Client: One lysine dominates the site I want to bind: it sits in a loop beside a strand of the target, a DUF3139 domain-containing protein from Bacillaceae, and it carries a positive charge on a long, flexible chain. The binder is an antibody Fv, with heavy chain HC and light chain LC. Here are both sequences.

Target: MRKKKLFIGALLVIASLIMMGRDYYLAKEDKPPNFSILSNVYKDGGTKVYTGLGYKVIDYNQIDGRKDVVFVPFYVDAWVIK

Starting design: VH: QVQLQQSGPELVRPGASVKISCKASGYTYTNIFFNWVKQRPGQGLEWIGWIATFVGLTKYNEKFKGKATLTVDKSSSTAFMQLSSLTSEDSAVYFCATSYDYPMDYWGQGTTVTVSS VL: DIVMTQAAFSNPVTLGTSASISCRSSKSLLDGEGHNHAYWYLQRPGQSPQLLIYRASNRFSGVPDRFSGSGSGTDFALRISRVEAEDVGVYYCGQDYDNRDTFGTGTKLELK

Predicted starting complex, target first:
């Protein structure tokens, strides 16, 4: 029983890291994430914020501004990044 | 040019629900927001919430959570707001307004909701 | 929940003179790119509101140049030069800094 719970917990952590790694890789290619949930969108031309487990992906789409994808810790706010 | 046409006036009983519509035409971009704003007689403007048509995401003023439900039909470019459990405090004019890269840039004509016993 | 504060009435003005309407937010509306997320609307009697000024100081399309916005952070003002009869109405400041819009209570512009 205890070993089974530890094994299941380890699998969940590994799956989480794989999902995070995939979304990090996609951000480096300026692509939207696969394992994060859309949590906000801004009236700046459609900048999207996706929330993952312990991280965010910000898909900037600003009219006359930035149009890149960044991978950031969960506490980073899209409006304060320069 | 963007035009917003709202549904006609509503007279409803306390405790009932009402669903009002806002049809948009004349825009060329896909990433548009529909906002809803309440104005009671002789009072100011109160933001209810928005729905982002291109992603289906909504945001609500906390005061209207449980009162208002926002939906959209993308194929007809029509936004809807349902108001539930109506009371006399819900008697107001309700505006829809679009946003793209400006706040509430184009406004509908308003829909008067009257809750009477 | 960002509160926008404005006086209920402006000082009455004479046609052709200037008017100024103030607005204060409870939190800075300045973003990391230097834009202020403050806006001004006019609601004429019996009409829907209309956008006048976006991002504190920019006139929306079709808005006459006698309307100007100023301010940054928490303090904003709308100036109307050469006031005309059609400028009578209620002026609302608003904000959408965090995609959660709030309005001031409105300032009524009156003529002498």
């Amino acid at each position: 029983m205890r070993k089974k719970k530890l094994f299941i917990g380890a699998l969940l952590v590994i799956a989480s890291l794989i999902m995070m790694g995939r979304d990090y890789y996609l951000a480096k290619e300026d692509k939207p994430p696969n394992f994060s949930i859309l949590s906000n969108v801004y009236k700046d031309g459609g900048t999207k914020v996706y929330t993952g487990l312990g991280y965010k992906v910000i898909d900037y789409n600003q009219i006359d501004g930035r149009k890149d994808v960044v991978f950031v810790p969960f506490y980073v706010d899209a409006w304060v990044i320069k | 040019q963007v035009q917003l046409q709202q549904s006609g006036p509503e007279l409803v009983r306390p405790g009932a629900s009402v669903k009002i519509s806002c049809k948009a035409s004349g825009y060329t971009y896909t990433n548009i927001f529909f906002n809803w704003v309440k104005q009671r007689p002789g009072q100011g403007l109160e933001w209810i919430g928005w729905i982002a048509t291109f992603v289906g995401l909504t945001k609500y003023n906390e005061k209207f959570k449980g009162k208002a439900t926002l939906t959209v039909d993308k194929s007809s470019s029509t936004a809807f707001m349902q108001l539930s459990s109506l009371t006399s405090e819900d008697s107001a004019v309700y505006f829809c307004a679009t946003s793209y890269d400006y706040p509430m840039d184009y406004w509908g004509q308003g829909t008067t909701v009257t809750v009477s016993s | 929940d960002i509160v926008m504060t404005q006086a209920a009435f402006s000082n009455p003005v004479t046609l052709g003179t200037s008017a100024s309407i103030s607005c204060r937010s409870s939190k800075s509306l300045l973003d990391g790119e230097g834009h202020n997320h403050a806006y001004w609307y006019l609601q004429r009697p019996g009409q829907s509101p209309q956008l006048l000024i976006y991002r504190a100081s920019n006139r929306f399309s079709g808005v006459p140049d006698r309307f100007s916005g100023s301010g940054s952070g928490t303090d904003f003002a709308l100036r109307i030069s050469r006031v005309e009869a059609e400028d009578v109405g209620v002026y609302y400041c608003g904000q959408d800094y965090d995609n959660r819009d709030t309005f001031g209570t409105g300032t009524k512009l009156e003529l002498k």

Which residue is that lysine, and what does the binder do with it?

Consultant: It is target K43, counting sequentially along each chain as shown. HC F33, W50 and S99 pack against it, HC N35 hydrogen-bonds to it, and LC D101 forms a salt bridge with it. Around it, HC F54 covers target V41, G46 and K48, HC L57 rests on N40 and V41, and HC Y100 and D101 reach I63. Everything I say about structure or outcome is a model's computed view of the interface, not a laboratory measurement. Whether any of these designs binds is unknown.

Client: Start with a double variant: HC F33→A in CDR-H1 and LC D31→Y in CDR-L1. Is it predicted to be a gain-of-affinity variant?

Consultant: No, it is predicted to reduce affinity, by a large margin. In the parent sequence, HC F33 lies against target V41, Y42 and K43, while LC D31 touches W79. In the variant, the model settles on no reliable placement for either new residue. Alanine has little surface to replace an aromatic ring, which may explain part of the loss, but the two substitutions can't be separated here. The parent sequence stays as it was.

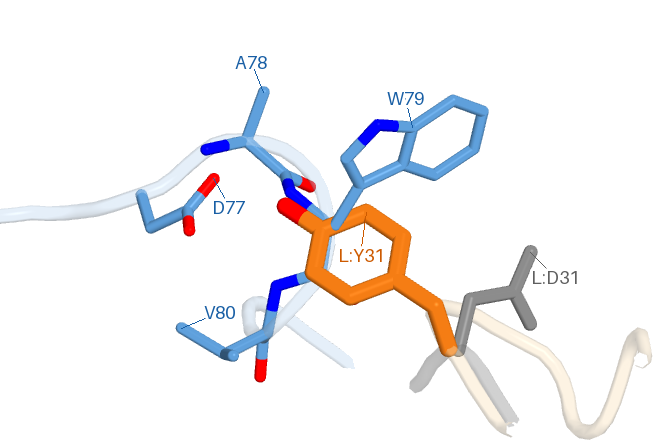
LC D31→Y laid onto the earlier design's pose, with the old side chain in gray, the new one in orange and target residues D77, A78, W79 and V80 in blue. Only one of the repeated predictions is pictured each time, with dashes for its possible hydrogen bonds; the text goes by what most predictions agree on, which may be fewer bonds.

Client: Now HC F33→Y alone, which keeps the ring and adds a hydroxyl. Relative to the parent sequence, is this variant a tighter or a looser binder?

Consultant: Looser, according to the prediction, and plainly so. F33 packs against target V41, Y42 and K43; Y33 has no placement the model trusts, so its new contacts can't be read. The only chemical difference is the hydroxyl, so the likely inference is that this spot tolerates extra polarity or bulk poorly. F33 is kept.

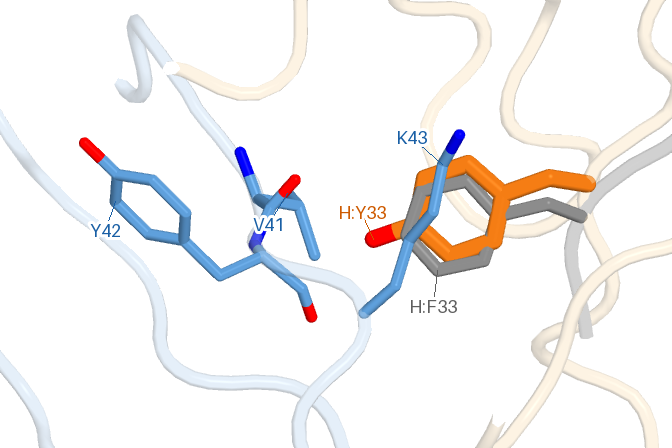
HC F33→Y beside target residues V41, Y42 and K43.

Client: Next is HC F33→G, again on its own. Sort it into one of three bins: stronger binder, weaker binder, or no change.

Consultant: Weaker binder, by prediction, and the drop is large. Glycine has no side chain with which to cover target V41, Y42 and K43, and the model can't place the residue confidently. The loss of the whole ring is the probable reason. Since this is a single substitution, the result belongs to position 33 alone. The parent sequence is still the starting design.

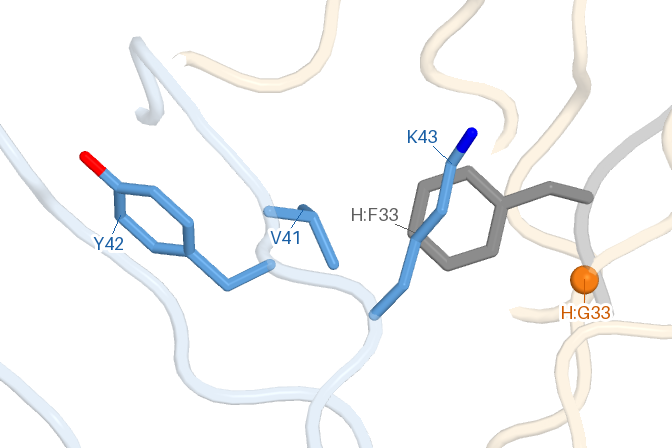
HC F33→G beside target residues V41, Y42 and K43.

Client: Moving to CDR-H3, take HC Y102→G. Would this variant be a stronger or a weaker candidate for binding the target?

Consultant: Stronger, the model predicts, and the gain is clear. Y102 makes only slight contact with target K43. With G102, the two backbones hydrogen-bond to each other, and neighboring HC S99 gains a hydrogen bond to K43. Removing a bulky side chain that contributes little may let the loop sit closer to the lysine. This substitution acts alone, so it earns the credit, and G102 joins the parent sequence.

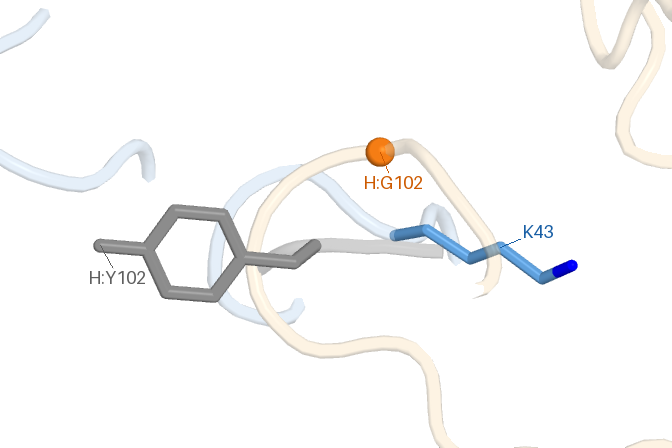
HC Y102→G beside target residue K43.

Client: With G102 in place, consider HC Y100→R in the same loop. Does it cost us anything in binding to the target?

Consultant: No cost; predicted binding holds at about the same level. Y100 packs on target I63. R100 still does, and its backbone also hydrogen-bonds with that of G45. Elsewhere HC V55 gains packing on V41 and LC E33 on K82, but HC S99 loses its hydrogen bond to K43, LC Y97 leaves W79, and HC D101 comes near D64, a like charge. Gains and losses may simply offset each other. The substitution is not carried forward.

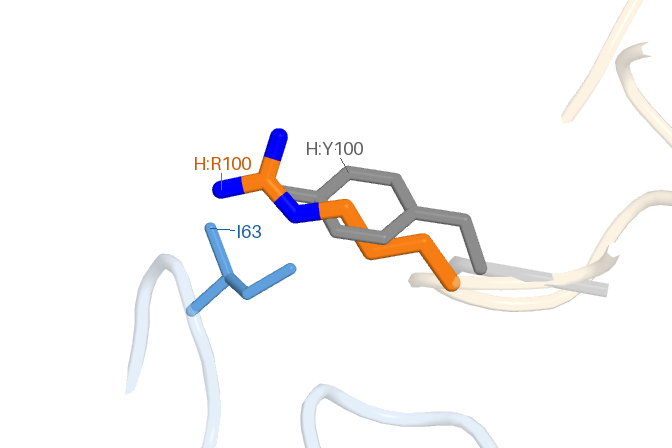
HC Y100→R beside target residue I63.

Client: Then a pair: HC F33→N in CDR-H1 with HC G102→D in CDR-H3. Does it compromise binding relative to the parent sequence?

Consultant: Yes, the prediction is that it compromises binding badly. The parent sequence has F33 packed on target V41, Y42 and K43, and G102 joined to K43 backbone to backbone. Neither N33 nor D102 gets a dependable position in the model. Asparagine is small and polar where an aromatic ring had been, a plausible cause, but the share due to D102 is unknown. Both substitutions are dropped.

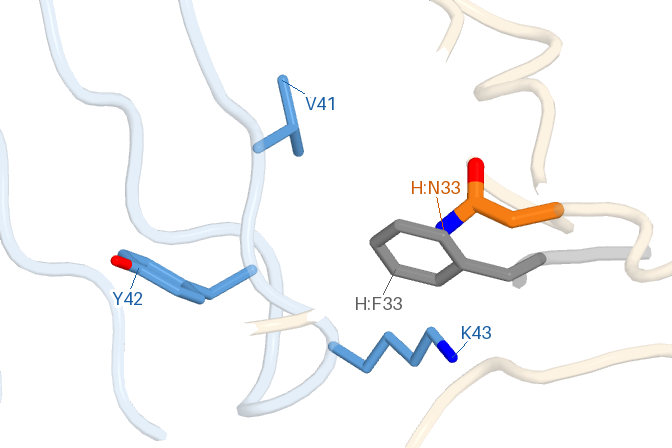
HC F33→N beside target residues V41, Y42 and K43.

Client: On the light chain, LC R100→K in CDR-L3 preserves the positive charge. Is it predicted to be a gain-of-affinity substitution?

Consultant: No, predicted affinity is essentially unchanged. Neither R100 nor K100 makes a lasting contact with the target. A like-for-like swap of charge at a position away from the interface would be expected to matter little. The parent sequence keeps R100.

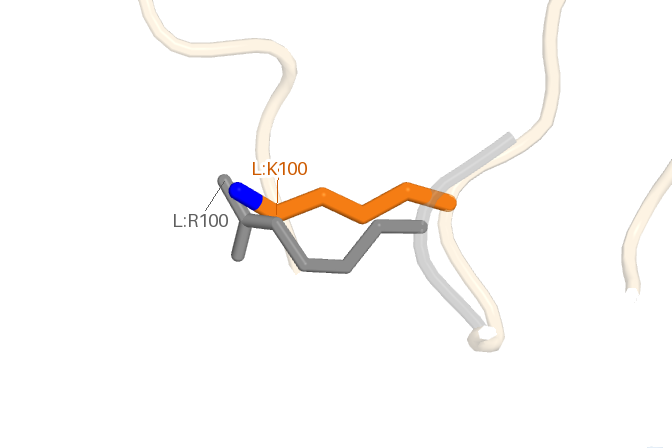
LC R100→K, with no target residue close enough to be drawn.

Client: Another pair, both in the heavy chain: F34→M in CDR-H1 and L57→F in CDR-H2. Relative to the parent sequence, is this variant a tighter or a looser binder?

Consultant: Tighter, by prediction, and clearly so. L57 covers target N40 and V41; F57 spreads over L38, S39, N40 and V41. Position 34 has no steady contact before or after. HC A52 also gains packing on V41 and LC E33 on K82, while LC G32 loses a backbone hydrogen bond with W79. The broader aromatic surface of F57 is a reasonable explanation, but the pair was not split, so M34 may contribute. Both become part of the parent sequence.

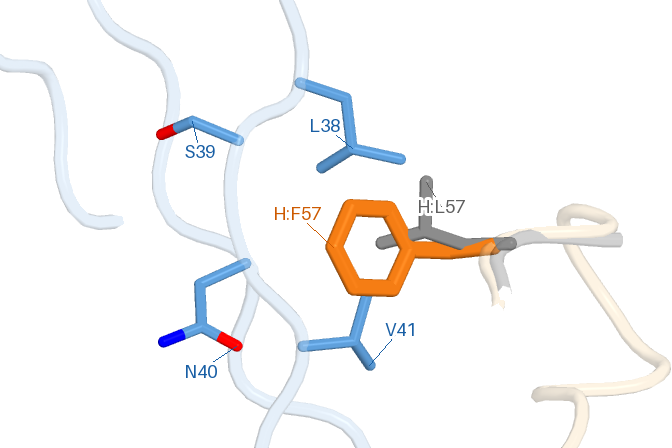
HC L57→F beside target residues L38, S39, N40 and V41.

Client: From that new parent sequence, combine HC F54→V in CDR-H2 with LC D31→H in CDR-L1. Stronger binder, weaker binder, or no change?

Consultant: Weaker binder, the model predicts, by a plain margin. F54 packs on target V41, G46 and K48, and V54 holds none of them. LC D31 only grazes W79, and H31 only grazes V80. There are gains, including a hydrogen bond from the HC G102 backbone to K43 and packing of LC H35 and H37 on K82. Against them, N35 loses its hydrogen bond to K43, S99 its packing there, and A52 its contact with V41. Valine is probably too small to replace the ring, though H31 can't be excluded. Neither substitution is kept.

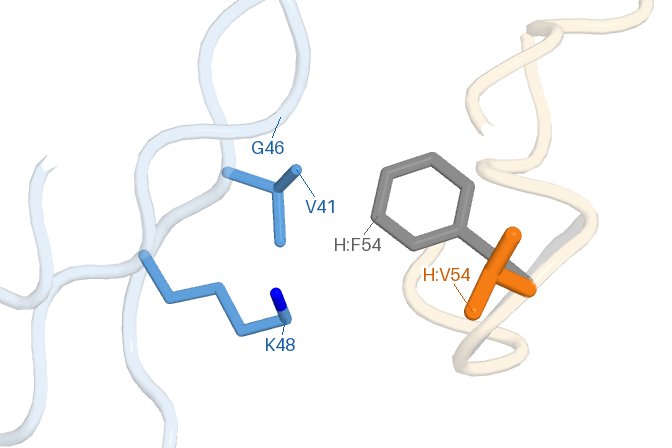
HC F54→V beside target residues V41, G46 and K48.

Client: What about HC F57→M in CDR-H2 with HC D101→W in CDR-H3? Would this variant be a stronger or a weaker candidate?

Consultant: Weaker, on the prediction, again plainly. The direct contacts don't show why: M57 touches the same four target residues as F57, L38 through V41, and W101 still packs on I63 as D101 does. The changes lie nearby. HC K59 loses a hydrogen bond to N40 and A52 its packing on V41, while LC R55 gains a salt bridge with D64. Which substitution is responsible stays open. F57 and D101 remain.

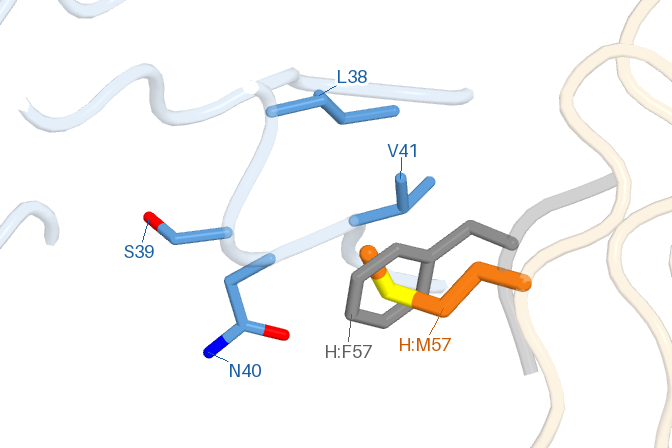
HC F57→M beside target residues L38, S39, N40 and V41.

Client: K43 is positive, so a negative charge nearby sounds appealing. Does HC F33→E, together with LC D96→Y in CDR-L3, cost us anything in binding?

Consultant: Yes, predicted binding is lost, and heavily. E33 keeps contact with target K43 but gives up V41 and Y42. LC Y96 does gain: it hydrogen-bonds to the K43 backbone and packs on K43 and W79, where D96 makes only passing contact. Meanwhile HC N31 leaves G45, A52 leaves V41 and F54 leaves K48. The likely inference is that charge attraction at position 33 doesn't repay the lost aromatic surface. The parent sequence is unchanged.

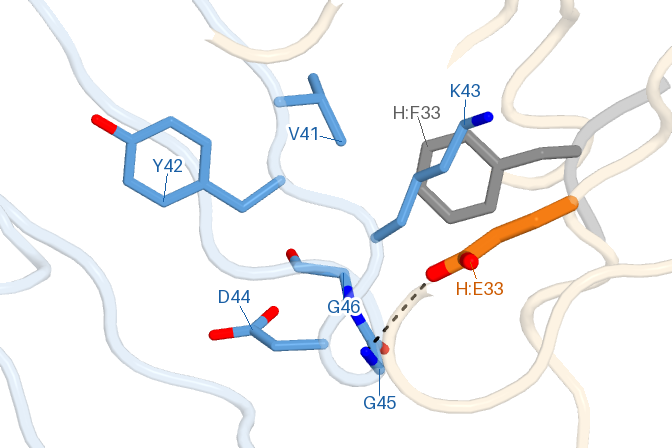
HC F33→E beside target residues V41, Y42, K43, D44, G45 and G46.

Client: Take HC S99→Q in CDR-H3 with LC H37→I in CDR-L1. Does this pair compromise binding relative to the parent sequence?

Consultant: No, it is predicted to match the parent sequence closely. S99 packs on target K43; Q99 does too and adds a hydrogen bond to it. LC D96 also gains a salt bridge with K43. On the other side, HC N35 loses its hydrogen bond to K43, and LC I37 gives up the packing H37 has on W79. These exchanges may cancel out. Neither substitution is adopted.

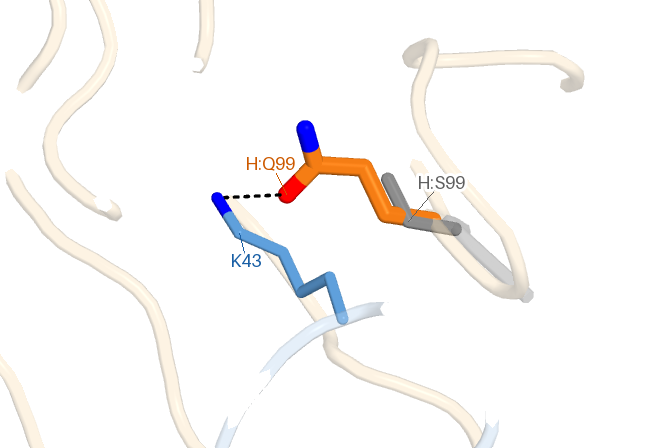
HC S99→Q beside target residue K43.

Client: A single one in CDR-L1: LC H35→N. Is it predicted to be a gain-of-affinity substitution?

Consultant: No, affinity is predicted to stay about the same. H35 has no stable contact with the target, and N35 has none either. With nothing at the interface to gain or lose, a flat result is unsurprising. H35 stays.

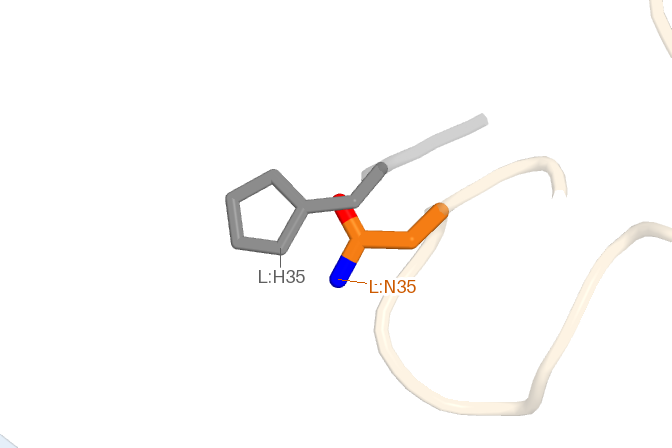
LC H35→N, with no target residue close enough to be drawn.

Client: Now HC D101→V in CDR-H3 and LC Y97→S in CDR-L3. Relative to the parent sequence, is the variant tighter or looser?

Consultant: Neither; predicted affinity is on a par with the parent sequence. D101 packs on target I63, and V101 packs on both I63 and D44. LC Y97 only brushes W79, and S97 makes no lasting contact. Also, LC H37 shifts from W79 to K82, and LC E33 lets go of K82. Valine is nonpolar and suits I63, which may balance the small losses. The parent sequence carries on unaltered.

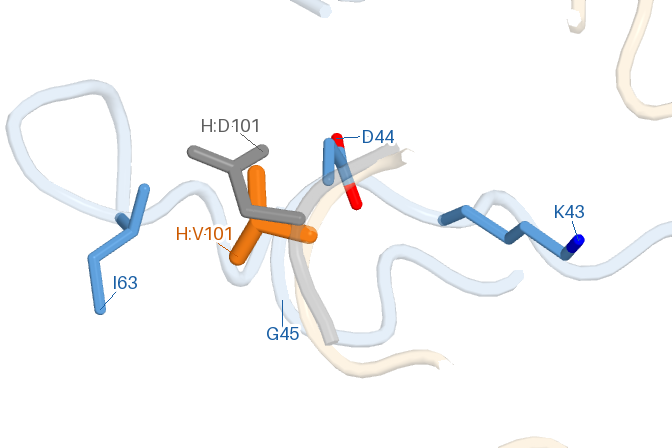
HC D101→V beside target residues K43, D44, G45 and I63.

Client: HC Y100→R comes back, this time with LC E33→K in CDR-L1. Stronger binder, weaker binder, or no change?

Consultant: Stronger binder, by prediction, with a clear gain. R100 keeps the packing on target I63 and adds a backbone hydrogen bond with G45. LC E33 packs on K82, whereas K33 hydrogen-bonds to Q62. HC D101 also reaches D44, the HC G102 backbone makes a further hydrogen bond to K43, and LC D96 packs on K43. HC N31 loses packing on G45, and A52 loses V41. R100 alone looked neutral in an earlier parent sequence, so the gain may depend on K33, the combination or the changed background. Both substitutions are carried forward.

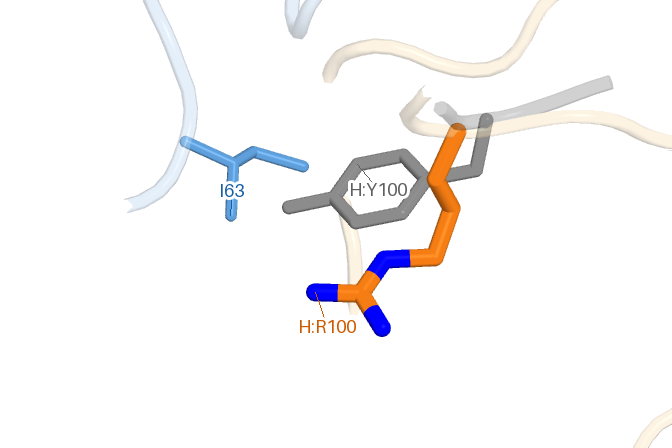
HC Y100→R, in the variant that also carries LC E33→K, beside target residue I63.

Client: From this updated parent sequence, try LC K27→V in CDR-L1. Would it be a stronger or a weaker candidate?

Consultant: Neither; the prediction treats it as equivalent. K27 has no steady contact with the target, and V27 doesn't acquire one. Replacing a charged side chain with a nonpolar one is a big chemical change, but here it appears to happen outside the working interface. K27 is retained.

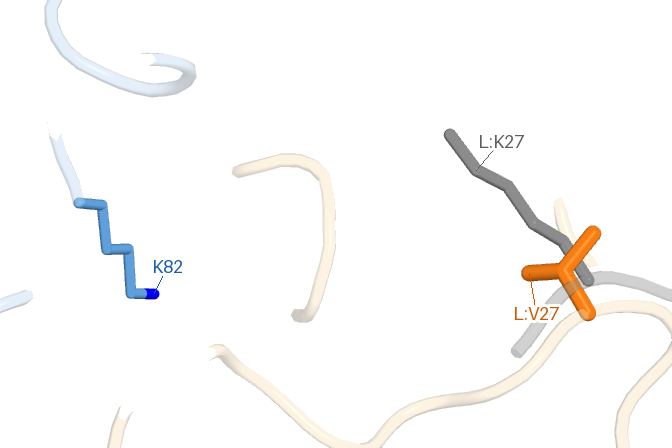
LC K27→V beside target residue K82.

Client: Back to CDR-H2 with HC F54→L, a single substitution that stays hydrophobic. Does it cost us anything in binding to the target?

Consultant: Yes, some predicted binding is lost, a plain rather than a large drop. F54 packs on target V41, G46 and K48, and L54 holds on to none of the three. Leucine is hydrophobic but lacks the flat aromatic ring, so the ring itself seems to matter here. No partner substitution clouds this result. F54 remains in the parent sequence.

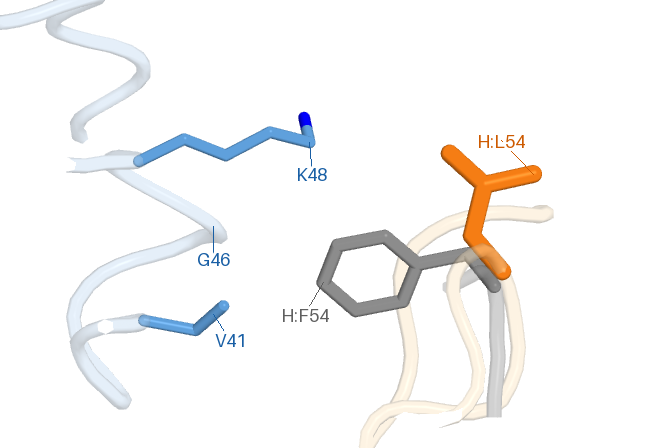
HC F54→L beside target residues V41, G46 and K48.

Client: One more aromatic at the first position we looked at: HC F33→W, with HC D101→T in CDR-H3. Does it compromise binding relative to the parent sequence?

Consultant: Yes, the model predicts a severe loss. W33 touches the same target residues as F33: V41, Y42, K43 and G46. Around it, though, HC N35 loses its hydrogen bond to K43, W50 its packing on K43, and F54 its packing on K48. T101 only skims K43 and I63, where D101 packs on D44 and I63. LC D96 gains a salt bridge with K43, evidently not enough. Tryptophan's extra size may disturb its neighbors, but T101 could share the blame. The parent sequence stands.

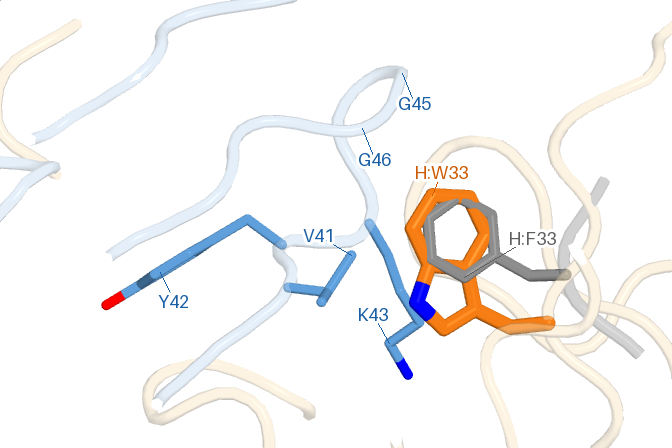
HC F33→W beside target residues V41, Y42, K43, G45 and G46.

Client: So which sequence comes out best overall?

Consultant: The variant pairing HC Y100→R with LC E33→K, which also carries HC Y102→G, F34→M and L57→F from earlier steps. It is predicted to be far better than the starting design, though the model is only moderately confident in its interface.

Final design: VH: QVQLQQSGPELVRPGASVKISCKASGYTYTNIFMNWVKQRPGQGLEWIGWIATFVGFTKYNEKFKGKATLTVDKSSSTAFMQLSSLTSEDSAVYFCATSRDGPMDYWGQGTTVTVSS VL: DIVMTQAAFSNPVTLGTSASISCRSSKSLLDGKGHNHAYWYLQRPGQSPQLLIYRASNRFSGVPDRFSGSGSGTDFALRISRVEAEDVGVYYCGQDYDNRDTFGTGTKLELK

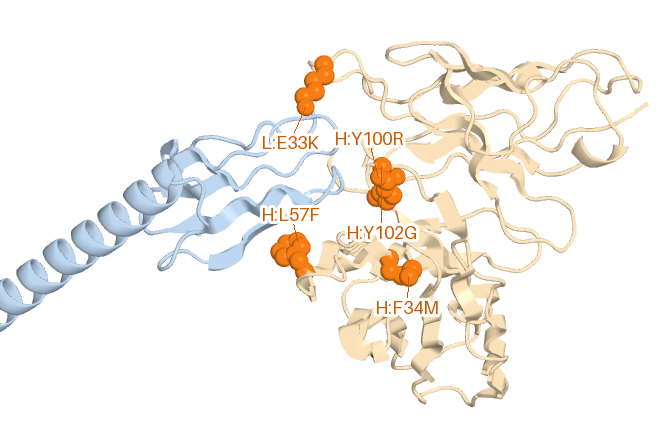
The whole final complex, with the target in pale blue, the binder in pale orange, and the side chains that differ from the start as orange spheres.

Client: What, then, does this target want from a binder?

Consultant: Above all, the predictions favor phenylalanine at HC 33, over target V41, Y42 and K43. Y and G each fail there alone, and A, N, E and W fail in pairs, so avoid shrinking it, enlarging it or making it polar. They also favor phenylalanine at HC 54, over V41, G46 and K48: L loses ground alone, and V does so in a pair.

At HC 57, a broad aromatic along L38 to V41 looks favorable, but the evidence comes only from paired substitutions. At HC 102, glycine beats tyrosine on its own, so a bulky side chain there is best avoided; D102 was tested only alongside a damaging change at 33.

K43 itself wants several partners at once. In the final model, HC N35 hydrogen-bonds to it, LC D101 supplies the opposite charge, and HC W50 and S99 pack against it. Keeping N35, W50 and LC D101 is sensible, though none was varied directly. S99 tolerates Q in a pair.

Toward I63 and Q62, R at HC 100 with K at LC 33 is favored as a combination; R100 alone was neutral in an earlier background. HC 101 accepts V in one pair, while the pairs containing W or T did worse for reasons that can't be assigned. LC 27, 35 and 100 make no steady contact and tolerate the single substitutions tried, so they offer freedom but little predicted leverage. The general lesson is to protect the two phenylalanines at HC 33 and 54, keep the loop slim at HC 102, and not expect one added charge near K43 to make up for lost aromatic packing.